A site that mixes aliphatic side chains with histidines, carboxylates and loop backbone poses a problem of balance: a binder has to bury nonpolar surface without leaving polar groups stripped of water and unpaired. Here the site belonged to a bacterial pectin degradation protein, and the binder was a nanobody. All structures and changes in binding came from computational prediction, and none was measured in the lab.

Target sequence: MFVLDSQIASEELDNGVVRKIKGYIDDLMLVELTWKAGQEGVLHHHPHRQCDYVVKGRFEVTLGGEKRALGPGDCFYVKADVPHGVKALEDGGVLLDIFTPMREDFIK

Starting nanobody: QLQLVESGGGLVQAGGSLRLSCTASGSTYAMGWFRQGPGKEREFVAVIFVSDGFTYYVDSVKGRFTISRDNAKNTLYLQMNSLKSEDTAVYYCAAARTPGSSFDYWGKGTRVTVSS

Predicted complex (target, then binder):
């Protein structure tokens, strides 16, 4: 399955972050998030395992109570239900979020 | 301005128990405990989410410590059992008052000393 960025609708979330669901197959989902400086992904937990990759910009990541600034090429892994939060430090920051199982709550 | 006031610290023998309390002056989204041992950086201990009661612990305290909250009193607890000398630290209450990415309010701390 090919997914072309030009054909994907973006969606502005309540916190102002722009989400693109880049696609999913079975239990694997890819999501792209675009951020402005100061926008926050609220500290939360979910059963879905997650891997994040920083494409662009810098992010302050809270993971299981630890905090670290990440830049392009850096990533973090979230085991099921581990609390995590993200704060964008720069305008135009881009994160890729990979979920397994897929976030069915993102699909209507 | 959210105020957090800890109490219940003290001197305890190894293998003993203590219960820490933290009273919050207003509503919170999540509350947690951190600790700082002598000459060490502050480290995460446990968190509780107010909305669903979900709890999460650092591995070193799992099975020994229990975080809980009395919603009516805006009071956070940490029940510490089977205490070890490495648990000696100043324990800080922390809170996220509004939805945000991390804890941004902190108490002054309460000292716990575990003697062998």
């Amino acid at each position: 399955m090919f997914v072309l960025d030009s054909q994907i609708a973006s969606e502005e979330l309540d916190n102002g972050v722009v989400r693109k669901i880049k696609g999913y197959i079975d239990d694997l989902m890819l999501v792209e998030l675009t951020w402005k400086a100061g926008q926050e992904g609220v500290l939360h937990h979910h059963p879905h395992r997650q891997c994040d990759y920083v494409v662009k910009g810098r992010f302050e990541v809270t993971l299981g109570g630890e905090k670290r600034a990440l830049g392009p090429g850096d990533c973090f892994y979230v085991k099921a239900d581990v609390p995590h939060g993200v704060k964008a430090l720069e305008d135009g920051g881009v994160l890729l979020d990979i979920f397994t199982p897929m976030r069915e709550d993102f699909i209507k | 301005q959210l105020q957090l006031v800890e109490s219940g610290g003290g001197l305890v023998q190894a293998g003993g128990s203590l219960r820490l309390s933290c009273t919050a002056s207003g509503s919170t989204y999540a509350m947690g405990w951190f600790r700082q041992g002598p000459g060490k950086e502050r480290e995460f201990v446990a968190v509780i989410f107010v909305s669903d009661g979900f709890t999460y612990y650092v591995d070193s305290v799992k099975g020994r410590f229990t975080i809980s909250r009395d919603n009516a009193k805006n009071t956070l607890y940490l029940q510490m059992n089977s205490l070890k000398s490495e648990d000696t630290a100043v324990y800080y209450c922390a809170a996220a008052r509004t939805p945000g990415s991390s804890f941004d309010y902190w108490g002054k701390g309460t000292r716990v000393t575990v003697s062998s």

Numbering ran sequentially along each chain, not by an antibody scheme. In the starting model, Y29 of CDR1 lay against target V42 and hydrogen bonded to the backbone of target L43. In and beside CDR2, F49, D52, F54 and Y56 covered target L43 to H45 and D81 to P83. CDR3 reached target residues including E40, L43 and T62. Each candidate was made from the template, the best design so far, and compared with it.

The first candidate, F54H in CDR2, was a far poorer predicted binder. F54 had rested against target H45 and D81, and with histidine there the nanobody could not be placed reliably. A smaller, more polar ring was probably an inadequate cover for that patch.

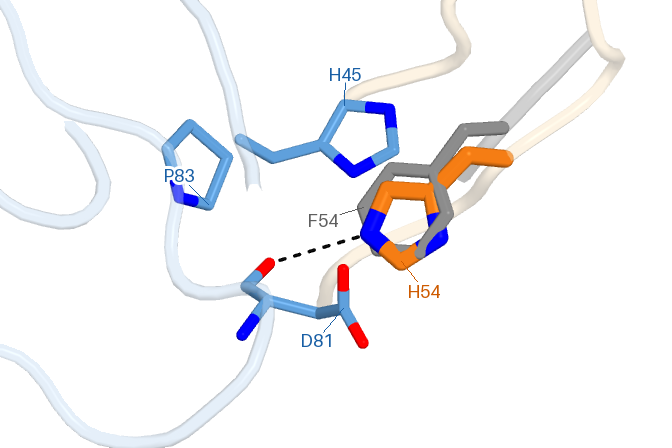
F54H beside target H45, D81 and P83, with the old side chain in gray, the new one in orange and target residues in blue. Here and below, any dashes link polar atoms that lie close in one sampled model; the text counts only contacts that most of the models share.

V50L/S101Y, in CDR2 and CDR3, was predicted to be beneficial and became the template. S101 had hydrogen bonded to target E40 and T62. The tyrosine gave up hydrogen bonding to E40 but kept the backbone bond to T62 and the packing against target E40, G85 and V86. It also reached target K87 and hydrogen bonded to target E60. Binder position 50 had no consistent contact before or after, so the tyrosine was the likelier cause, though the mutations were not separated.

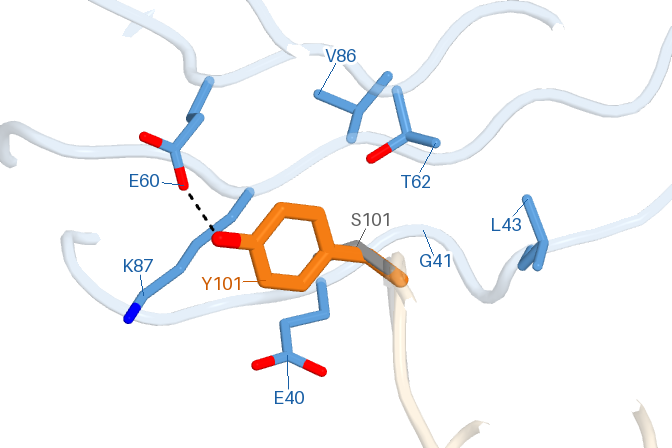
S101Y among target E40, E60, T62, V86 and K87.

Y29F/F54N/Y101H, spanning all three CDRs, was predicted to be severely damaging. It removed the hydroxyl from Y29, which had bonded to the target L43 backbone, took away the ring beside target H45 and shortened the side chain that reached target E60. No dependable complex emerged to distinguish these losses.

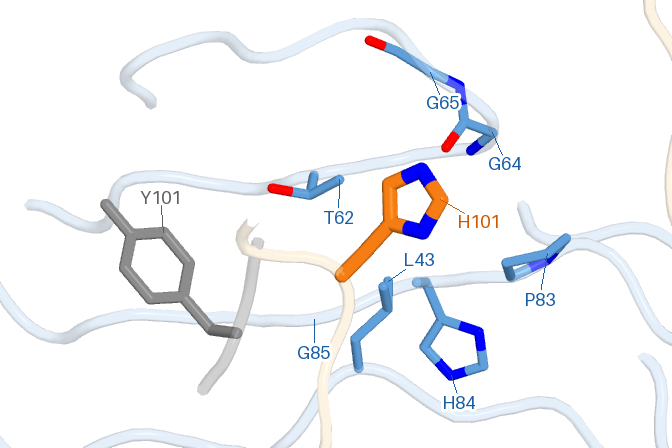
Y101H overlaid on the template's pose, near target L43, T62 and G85.

F54R/P99K/G100W also gave a far poorer predicted binder, with no trustworthy binding mode. P99 had only grazed the target, but G100 had paired its backbone with that of target L43. A tryptophan might have crowded that close approach, while arginine again removed the F54 ring.

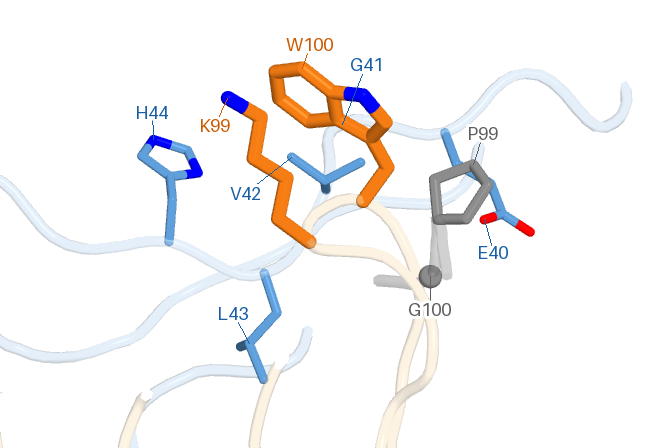
G100W and P99K overlaid on the template's pose, along target E40 to H44.

For F49L/Y101L, the predicted effect was strongly deleterious. F49 had spanned target L43, H44, H45 and P83, and Y101 had combined broad packing with a bond to target E60. Leucine offered neither a flat face nor a hydroxyl, which may be why the placement became uncertain.

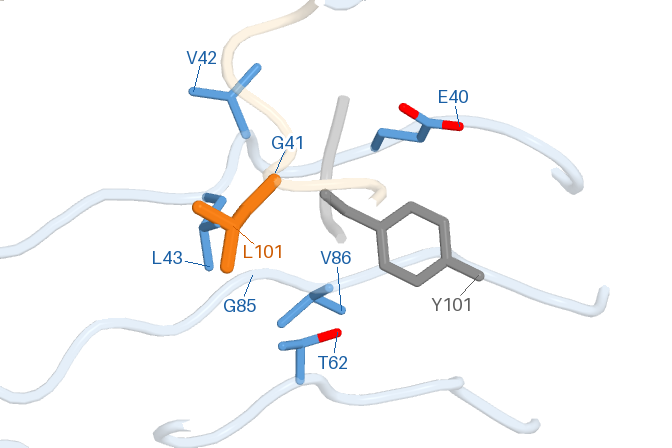
Y101L overlaid on the template's pose, near target E40, T62, G85 and V86.

A30W/F103K/D104T, in CDR1 and CDR3, was a better predicted binder and was carried forward. Where A30 had scarcely reached target L43, tryptophan packed against it and hydrogen bonded to its backbone. K103 gave up the L43 contact that F103 had made. D104 had no regular partner, whereas T104 bonded to target E40 through both side chain and backbone, plausibly helped by the removal of a like charge.

The nanobody also shifted on the target. Binder Y29 and G100 lost their bonds to the target L43 backbone, Y29 met target H44, A96 met target V42, and F54 replaced F49 against target P83. The gain could not be assigned to any one mutation.

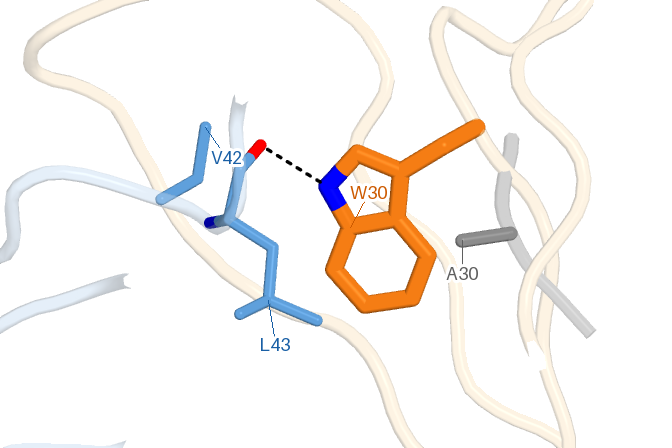
A30W beside target V42 and L43.

S102K in CDR3 was predicted to be deleterious. The lysine kept the serine's main-chain bond with target E40 and added packing and a salt bridge with target D14. These contacts did not explain the decline, and a new ion pair was evidently no guarantee of improvement.

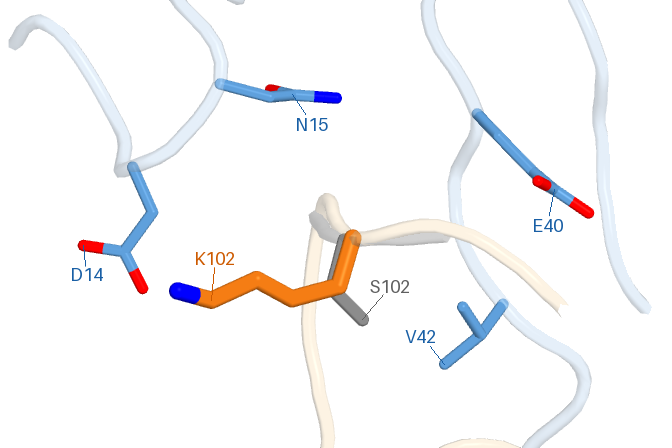
S102K with target D14, N15, E40 and V42.

The candidate F49L/F54K/G100L was a much poorer predicted binder, and its position on the target was unresolved. Both CDR2 rings around target H45 were gone. G100, whose backbone now paired with target V42, had also acquired a bulky side chain. Any of these could have contributed.

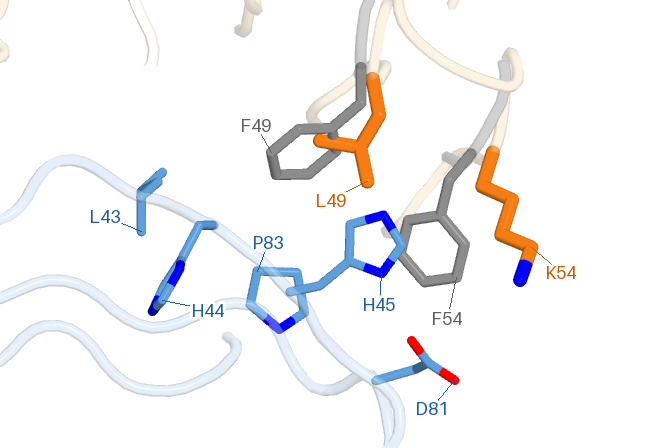
F49L and F54K overlaid on the template's pose, with target L43 to H45, D81 and P83.

W30F in CDR1 was predicted to be advantageous and entered the template. Phenylalanine lost the tryptophan's hydrogen bond to the target L43 backbone but lay against both V42 and L43 of the target. The fit of a ring to this aliphatic pair appeared to matter more than the bond.

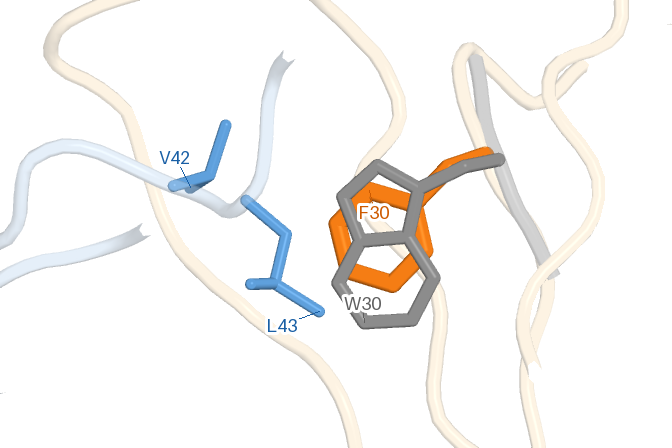
W30F beside target V42 and L43.

S102T was predicted to be neutral, and the template kept its serine. The threonine lost the main-chain bond with target E40 and only brushed that residue and target D14, N15 and V42, suggesting that this bond alone was dispensable.

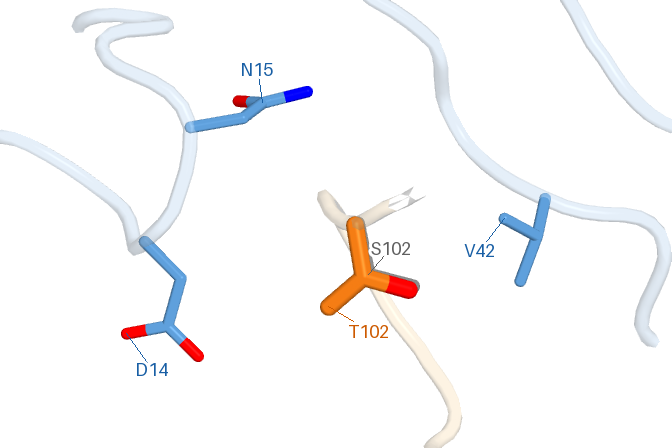
S102T with target D14, N15 and V42.

F30W/Y101T/S102Q produced a far poorer predicted binder. In the template's shifted pose, Y101 sat against a largely hydrophobic patch of target L13, V17, L33, W35 and G41, its backbone paired with target N15. Threonine left that patch for target V42, Q102 took up contact with N15, and binder G100 lost its bond to V42. Restoring W30 undid the earlier gain, but the size of the drop suggested a further cost, probably from vacating the patch.

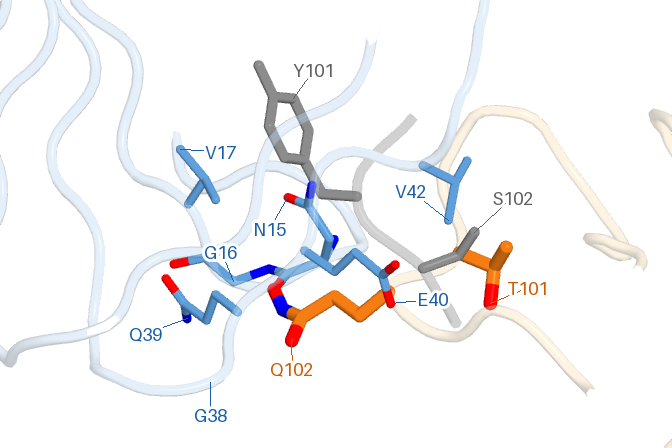
Y101T and S102Q near target N15, V17, E40 and V42, with the template overlaid on the candidate's pose.

G100S in CDR3 was predicted to be tolerated, with no clear gain, and was not adopted. Serine kept the main-chain bond with target V42, so there seemed to be room for a small side chain.

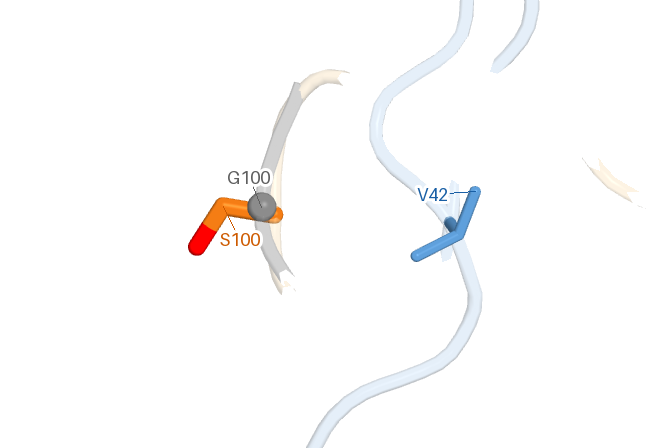
G100S beside target V42.

F49L/S102E was predicted to be highly damaging and yielded no reliable complex. The F49 ring had again been covering target L43 to H45 and P83, and S102 had bonded to the target E40 backbone. Losing the ring was one plausible cause, and placing a carboxylate near target D14 and E40 was another.

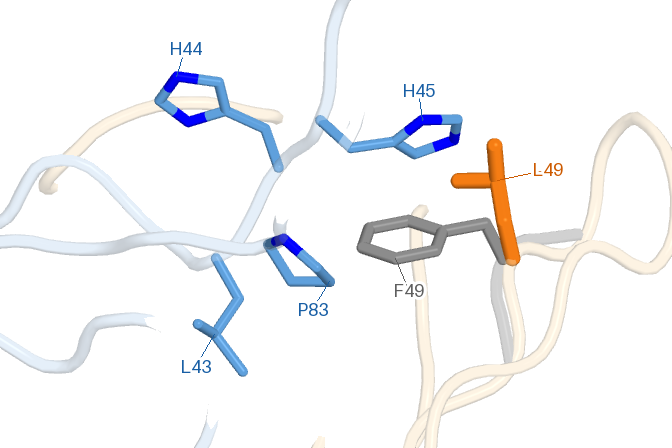
F49L overlaid on the template's pose, with target L43, H44, H45 and P83.

With F49Y/Y56R/A96S, the nanobody was a far poorer predicted binder and could not be positioned with any certainty. Each mutation made a packing residue more polar: F49 against target L43 to H45, Y56 against target G64 and P83, and A96 against target V42. Burying those polar groups may have been costly, but tyrosine at 49 was never assessed alone.

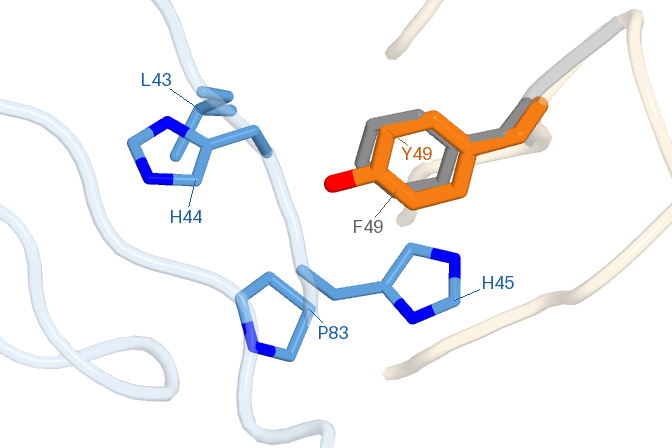
F49Y overlaid on the template's pose, with target L43, H44, H45 and P83.

Y29L/P99L, in CDR1 and CDR3, was predicted to be strongly deleterious. Y29 had leaned on target V42 and H44, whereas L29 found no lasting contact. Binder position 99 stayed at the fringe of V42, and S102 lost its bond with target E40. The missing ring offered one explanation, though removing proline could also have loosened CDR3.

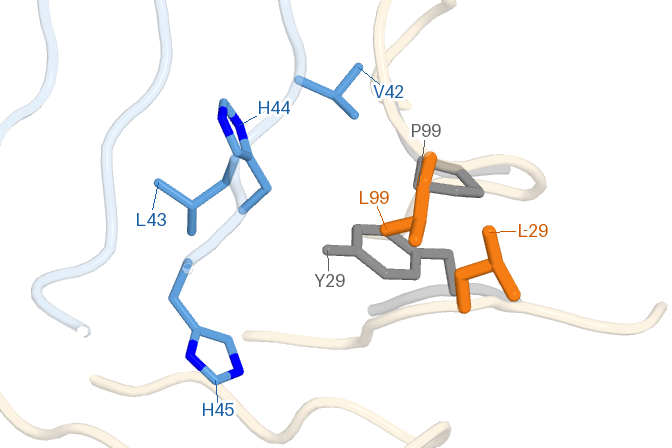
Y29L and P99L along target V42 to H45.

The CDR3 pair Y101W/T104N made a much poorer predicted binder. Tryptophan retained most of the tyrosine's patch and the backbone pairing with target N15, but not the contact with target G41. N104 still bonded to target E40, though without the backbone bond that T104 had made. Binder S102 also let go of E40 and F30 lost target V42, while V47 gained target L43. Small displacements may have added up, but the contacts did not clearly account for so large a drop.

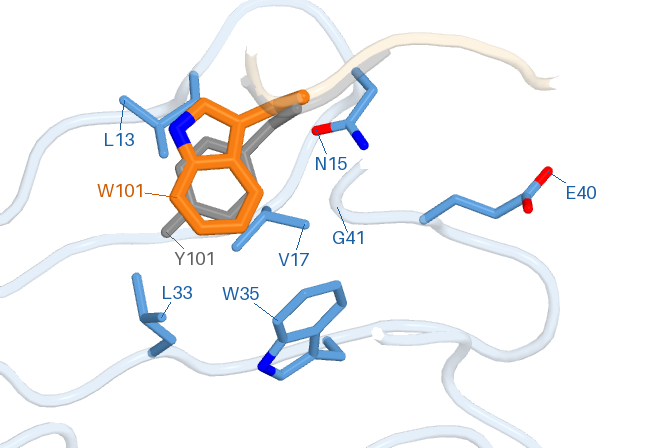
Y101W among target L13, N15, V17, L33, W35, E40 and G41.

D52I/Y101G, in CDR2 and CDR3, was predicted to be severely damaging. Isoleucine could not reproduce the aspartate's hydrogen bond to target H45, and glycine left the hydrophobic patch uncovered. Binder Y29, F30 and G100 all lost their hold on target V42. New contacts from V47 to target L43 and from S102 to target N15 apparently did not compensate.

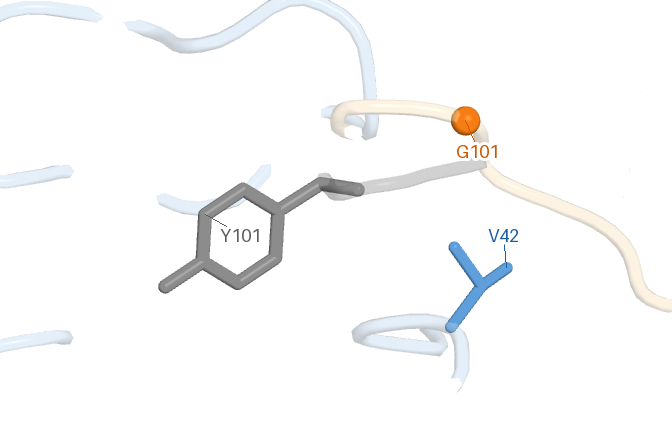
Y101G near target V42, with the template overlaid on the candidate's pose.

The best design overall was the template established by W30F. It differed from the start by A30F/V50L/S101Y/F103K/D104T and was a far better predicted binder, with a confidently modelled interface. Its framework also took part, with F34 against target L43, F44 against target G65, and E41 in a salt bridge with target K67.

Final nanobody: QLQLVESGGGLVQAGGSLRLSCTASGSTYFMGWFRQGPGKEREFVAVIFLSDGFTYYVDSVKGRFTISRDNAKNTLYLQMNSLKSEDTAVYYCAAARTPGYSKTYWGKGTRVTVSS

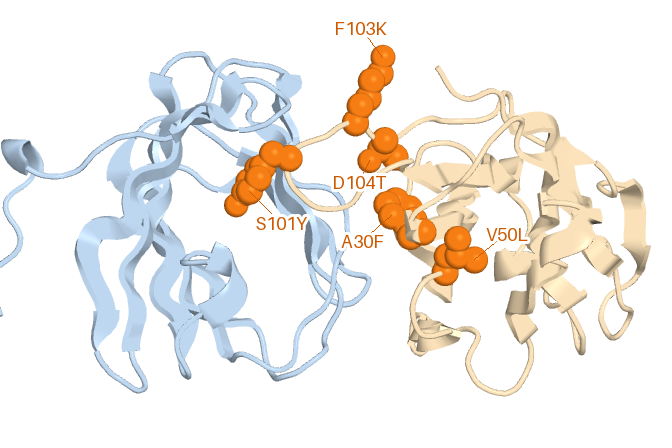
The final complex, with the target in pale blue, the nanobody in pale orange and side chains that differ from the start as orange spheres.

Taken together, the predictions favored aromatic packing supported by hydrogen bonds from CDR3. On the binder, that meant Y29 and F30 over target V42 to H44, F49 and F54 around target H45 and P83, and Y101 against target L13, V17, L33 and W35. Single mutations supported phenylalanine over tryptophan at 30 and over histidine at 54, while the case for the other rings rested on combined mutations. The favored polar arrangement had D52 at target H45, T104 at target E40, and small residues at binder positions 100 (glycine or serine) and 102 (serine or threonine). The predictions argued against lysine at 102 and, with less certainty about the individual cause, against glutamate there, bulk at 100, and aliphatic or polar replacements for the rings at 29, 49 and 101.